The target is the UBX domain of mouse Tether containing UBX domain for GLUT4.

Target sequence: ERYPKVALRVLFPDRYILQGFFRPSETVGDLRDFVRSHLGNPELSFYLFIAPPKMVLDDHTLTLFQANLFPAALVHF

Starting minibinder: HRRAAVVMDNGRERRYELEPRGGRVLVTFRATEPIPSAPSGEDREVEGSREIDPDREPELLRAAEAVLDAAAAGDARRARRAERRFVDLAIRR

Co-folded model of the target and the binder:
Amino acid sequence: ERYPKVALRVLFPDRYILQGFFRPSETVGDLRDFVRSHLGNPELSFYLFIAPPKMVLDDHTLTLFQANLFPAALVHF
Amino acid sequence: HRRAAVVMDNGRERRYELEPRGGRVLVTFRATEPIPSAPSGEDREVEGSREIDPDREPELLRAAEAVLDAAAAGDARRARRAERRFVDLAIRR
Repeated sequence: ERYPKVALRVLFPDRYILQGFFRPSETVGDLRDFVRSHLGNPELSFYLFIAPPKMVLDDHTLTLFQANLFPAALVHF
Repeated sequence: HRRAAVVMDNGRERRYELEPRGGRVLVTFRATEPIPSAPSGEDREVEGSREIDPDREPELLRAAEAVLDAAAAGDARRARRAERRFVDLAIRR
């Protein structure tokens, strides 16, 4: 049994790459929670964006589908 | 090229692969982790990768090299010891 997944690859400034597989109905906030859980400092302020063109993922209520991240995206930290 | 795999026994498997890169080591991990918003207990597949920088993380680099050396030597006891050391350092942030 197979269902569609969103492959999100998060690229950090120090060349660290973190990838997770999400459902399209998960939200930008869920993506941010995933990233935060993998930080050494969970209290760090950060933003995520896609490019080109640069578009900050600042509406945490959007689903990954609504944010145009389906079926896959490279997201920058 | 030479690779070593390390598996954690914490109720969830996390697999590290180590590949030497000319004085650096590329670390890749693969795991599953619970999706916090999923009441059904669903898991998410996770993968991460980075090169260990000898200037920033010399102790982690030495631990990674110890794993690779033990694997190359075929010394299973030394490998298990080196793997535990590596994982302990890699998890701490």

All structures and effects on binding described here are computed rather than measured, and reflect a prediction model's judgment of the interface.

What does P34→R/E42→R do to the starting binder? The design ranks higher, and both substitutions are kept. Binder position 34, in strand 3, has no lasting contact with the target in either form. Loop residue 42 trades a salt bridge with target R23 for packing against it, despite their like charges. The pose also shifts, and binder R50 now hydrogen-bonds to the backbone of target D14 and rests against target R15. That repositioning may matter more than the local chemistry.

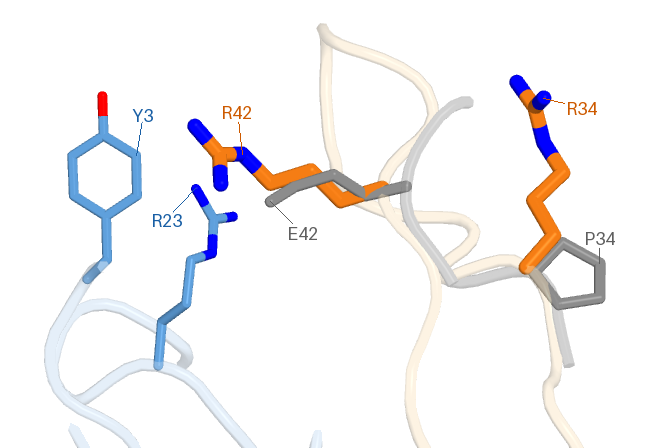
E42→R and P34→R with target Y3 and R23, showing old side chains in gray, new ones in orange and target residues in blue. Throughout, dashed lines are the polar contacts of just the one model drawn; only those that persist from model to model count as bonds in the text.

Building on that design, how does A31→R/I91→L fare? The modelled interface improves, making this the best design so far. In the binder's strand 3, R31 just grazes target H38, where alanine had no steady contact. In its helix 2, L91 stays against target F12 and Y16 but loses isoleucine's contact with F77. Elsewhere, binder E45 and E57 gain salt bridges to target K5 and R15, respectively. These may explain the gain, though neither substitution can be credited alone.

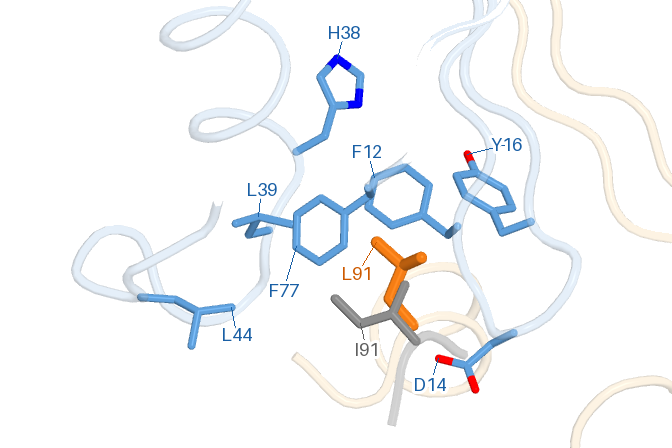
I91→L among target residues including F12, Y16 and F77.

What happens with R12→Y/E45→V? The pair is predicted to weaken binding and is dropped. Binder position 12 does not engage the target before or after. In strand 4, valine preserves E45's backbone hydrogen bond and packing with target F21, but cannot form the salt bridge to target K5. Valine generally suits a strand, so the missing charge is a plausible cause.

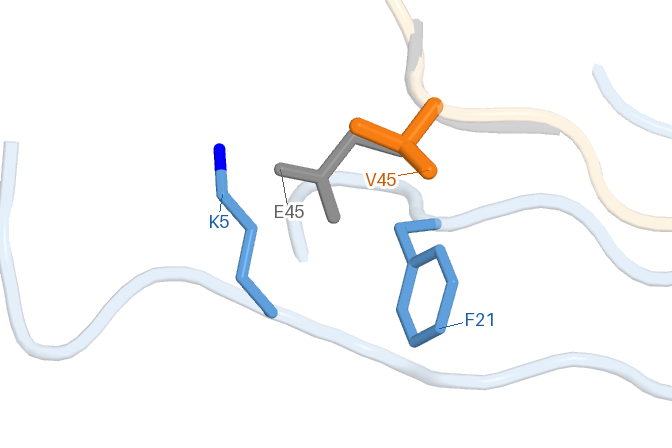
E45→V beside target K5 and F21.

How does L91→E/R93→W, near the binder's C-terminus, affect the design? It ranks lower and is set aside. E91 still touches target F12 and reaches L39 and the backbone of G40, but leaves Y16. W93 lies against target P13, D14 and F77, giving up arginine's salt bridge to D14 and backbone hydrogen bonds to G40 and N41. The cost could come from placing a carboxylate in a hydrophobic patch, from losing those polar links, or both.

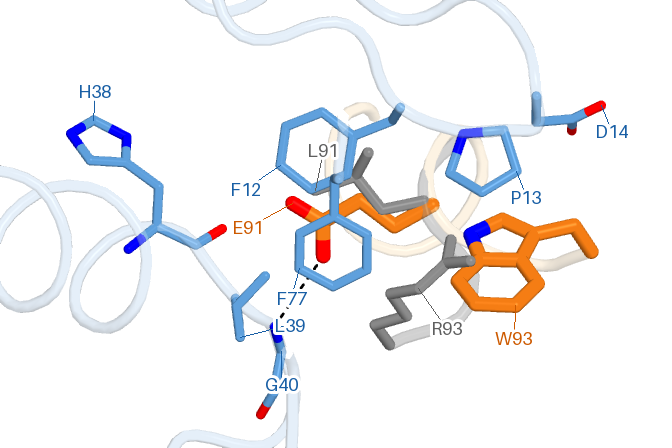
L91→E and R93→W near target F12, D14, L39 and F77, with the old binder laid onto the new pose.

What comes of A5→V/S49→T? Predicted binding is about the same, so the best design so far stands. Binder position 5 has no stable target contact as either residue. Position 49, in strand 4, hydrogen-bonds to target I17 backbone to backbone, which serine and threonine can both do.

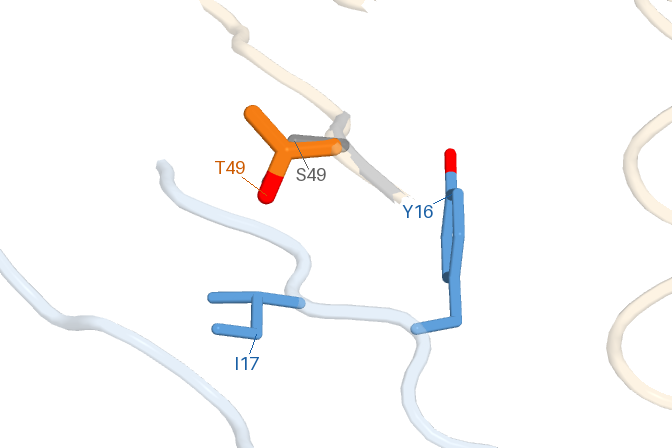
S49→T next to target Y16 and I17.

What is the effect of G48→I/S49→T/R84→E? By the model, this design is more likely to bind, and all three substitutions are carried forward. Binder G48 only skimmed target Y16 and I17, whereas isoleucine lays a hydrophobic side chain against Y16 and L18. Binder T49 keeps its backbone bond, and position 84 in helix 2 loses a hydrogen bond to the backbone of target H38. Isoleucine is the likeliest contributor, since it adds packing and favors a strand far more than glycine does, but this trial does not isolate it.

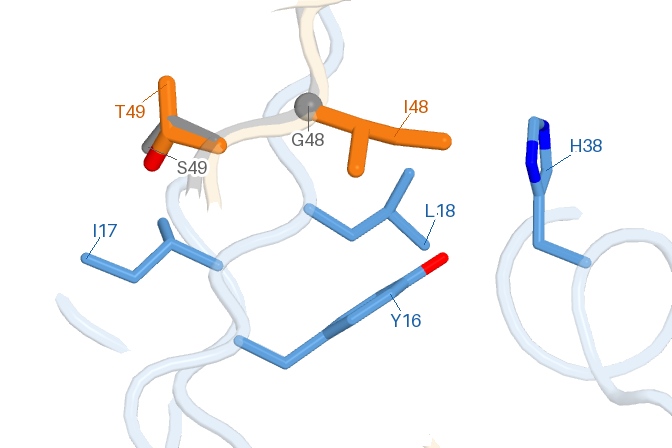
G48→I and S49→T with target Y16, I17, L18 and H38.

Where does E57→Q/V87→K leave the design? It ranks about level with the best design so far and is not kept. The binder's loop residue 57 loses its salt bridge to target R15. In helix 2, lysine rests on target Y16 and hydrogen-bonds to H38, both of which valine scarcely reached. The gain and loss may cancel, or neither may matter much.

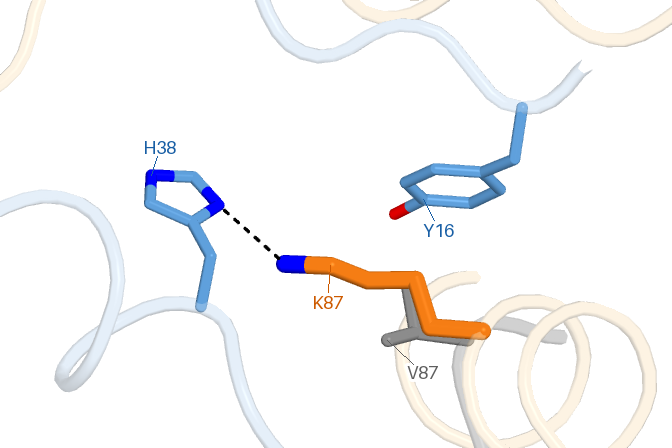
V87→K with target Y16 and H38.

How does the interface respond to V46→T/E47→Y in the binder's strand 4? In the model it deteriorates sharply, and the pair is rejected. T46 still meets target F34, but has a hydroxyl in place of one of valine's methyl groups. Y47 retains the backbone bond to target Q19 and adds packing against Q19 and F21. Meanwhile, binder E33, E45 and I48 lose their respective links to target H38, K5 and L18. Polarity beside a phenyl ring, the bulk of tyrosine, or both may unsettle the strand.

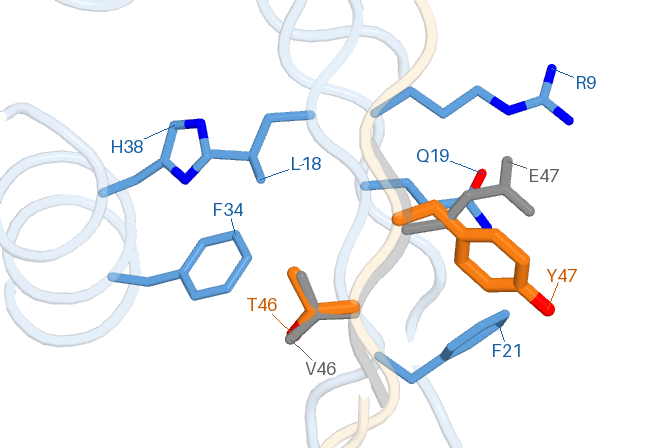
V46→T and E47→Y among target residues including Q19, F21 and F34.

What does I48→G/T49→S, a return to the starting residues, do? It is expected to reduce affinity, so binder I48 and T49 stay. The backbone bond from position 49 to target I17 survives, but glycine gives up the packing against target Y16 and L18. Since the earlier trial exchanging serine and threonine changed little, the missing side chain at 48 is the probable cause.

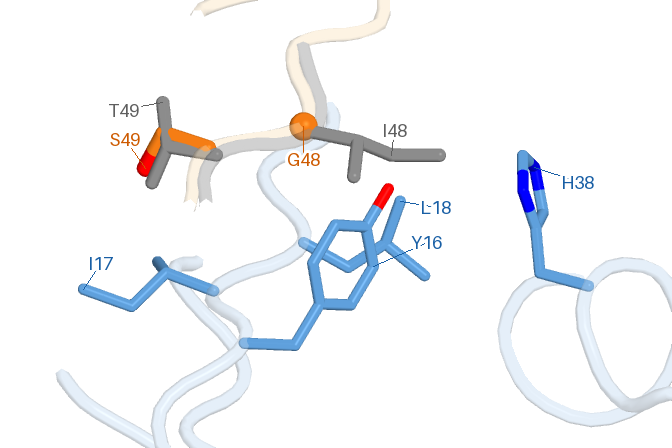
I48→G and T49→S with target Y16, I17, L18 and H38.

What about V46→Q/I48→S on the same strand? This design is far less likely to bind, by the model, and is discarded. Q46 still contacts target F34 and adds a hydrogen bond to H38, while S48 still contacts target Y16 and L18 and adds one to Y16. However, binder E33 loses its own bond to H38, and binder E45 its salt bridge to target K5. Polar groups pay a price for leaving water, and the new bonds probably cannot make up for the loss of hydrophobic side chains on this surface.

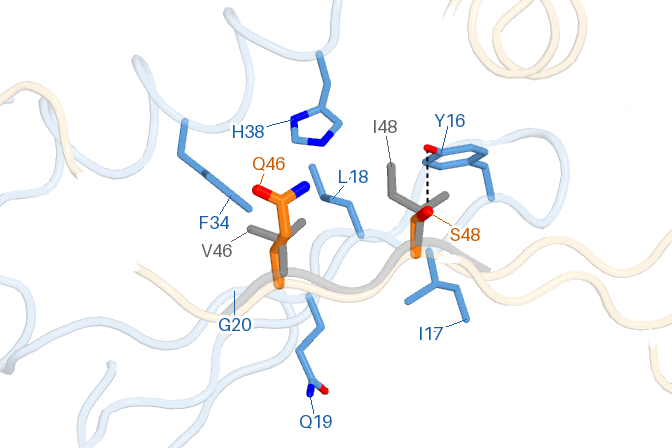
V46→Q and I48→S among target residues including Y16, L18, F34 and H38.

How does R42→E/T49→S compare with the best design so far? The ranking hardly moves, and neither substitution is adopted. Binder E42 recovers its salt bridge with target R23, replacing a pairing of like charges, and S49 keeps the backbone bond to target I17. The charge at 42 seems to matter little, perhaps because water screens it, which cautions against crediting R42 for the first trial's result.

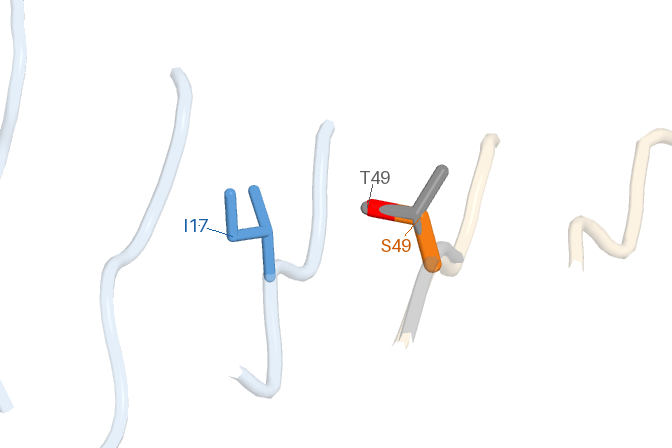
T49→S beside target I17.

What follows from R31→L/E47→S? Expected affinity is essentially unchanged, and the pair is left behind. Leucine gives up only a glancing contact with target H38, while serine maintains the backbone hydrogen bond to target Q19. Binder position 47 therefore appears not to need glutamate, though tolerance of a small residue says little about a large one such as tyrosine.

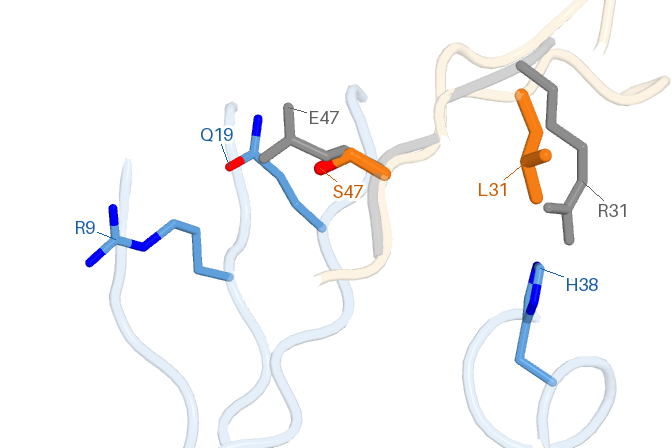
R31→L and E47→S with target R9, Q19 and H38.

How does the binder fare with A90→M/R93→N? Binding is predicted to weaken, so neither is retained. In helix 2, methionine leans on target Y16 as alanine did. Asparagine at the terminus loses the salt bridge to target D14 and merely brushes G40. Binder I48 and L91 also lose their packing with target L18 and F12, respectively. Both trials that replace R93 rank lower, hinting that its salt bridge matters, but each includes a second substitution, and methionine's bulk could be responsible here.

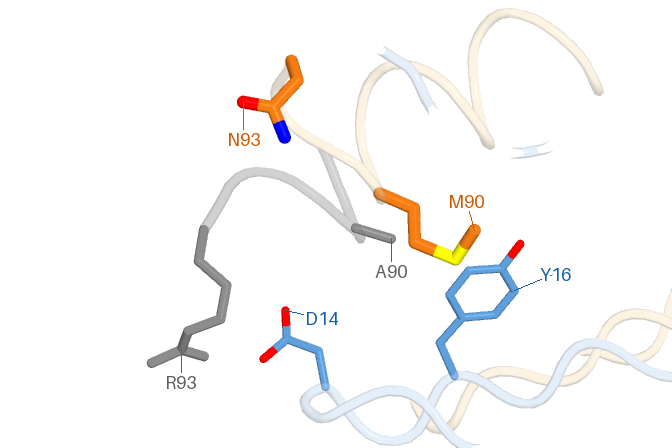
A90→M and R93→N with target D14 and Y16.

What does I48→V/V87→Y bring? The modelled interface is about as good as before, and the best design so far is unchanged. Binder V48 holds on to target Y16 but no longer packs against L18, while Y87 makes fuller contact with Y16 than valine did. A smaller hydrophobic residue may suffice at 48, unless the tyrosine is making up for a loss.

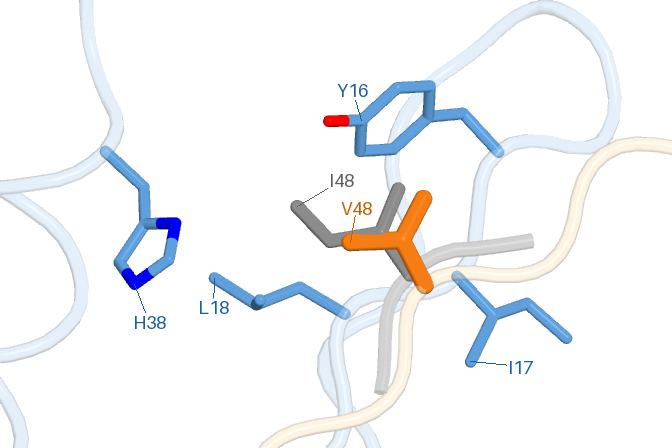
I48→V with target Y16, I17, L18 and H38.

The best design overall carries A31→R/P34→R/E42→R/G48→I/S49→T/R84→E/I91→L. It ranks far higher than the start, and its interface is predicted with confidence.

Final sequence: HRRAAVVMDNGRERRYELEPRGGRVLVTFRRTERIPSAPSGRDREVEITREIDPDREPELLRAAEAVLDAAAAGDARRARRAEERFVDLALRR

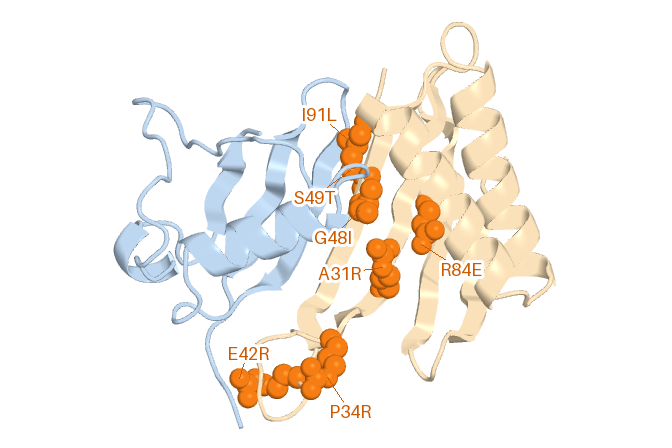
The whole final complex, with the target in pale blue, the binder in pale orange and side chains that differ from the start as orange spheres.

The predictions favor a binder that pairs a strand with the target's sheet, with binder positions 45, 47 and 49 making backbone hydrogen bonds to target F21, Q19 and I17. Serine is tolerated at 47 and 49. The side chains that appear to carry this strand are valine at 46 against target F34, isoleucine or perhaps valine at 48 against target Y16, and glutamate at 45 opposite target K5. Binder R44 and R50 make extensive contacts on either side, though neither was varied.

Beyond the strand, the predictions favor a hydrophobic residue such as leucine at binder position 91 against target F12 and Y16, arginine at 93 for target D14, and possibly a small residue at 90. They disfavor glycine at 48, the removal of charge from 45 or 93, an acid at 91 and, most strongly, the pairs that put a polar residue at 46 together with tyrosine at 47 or serine at 48. Because substitutions always came in groups, each preference is an inference. Together they suggest covering the target's hydrophobic residues with nonpolar side chains, even where a polar one could add a hydrogen bond.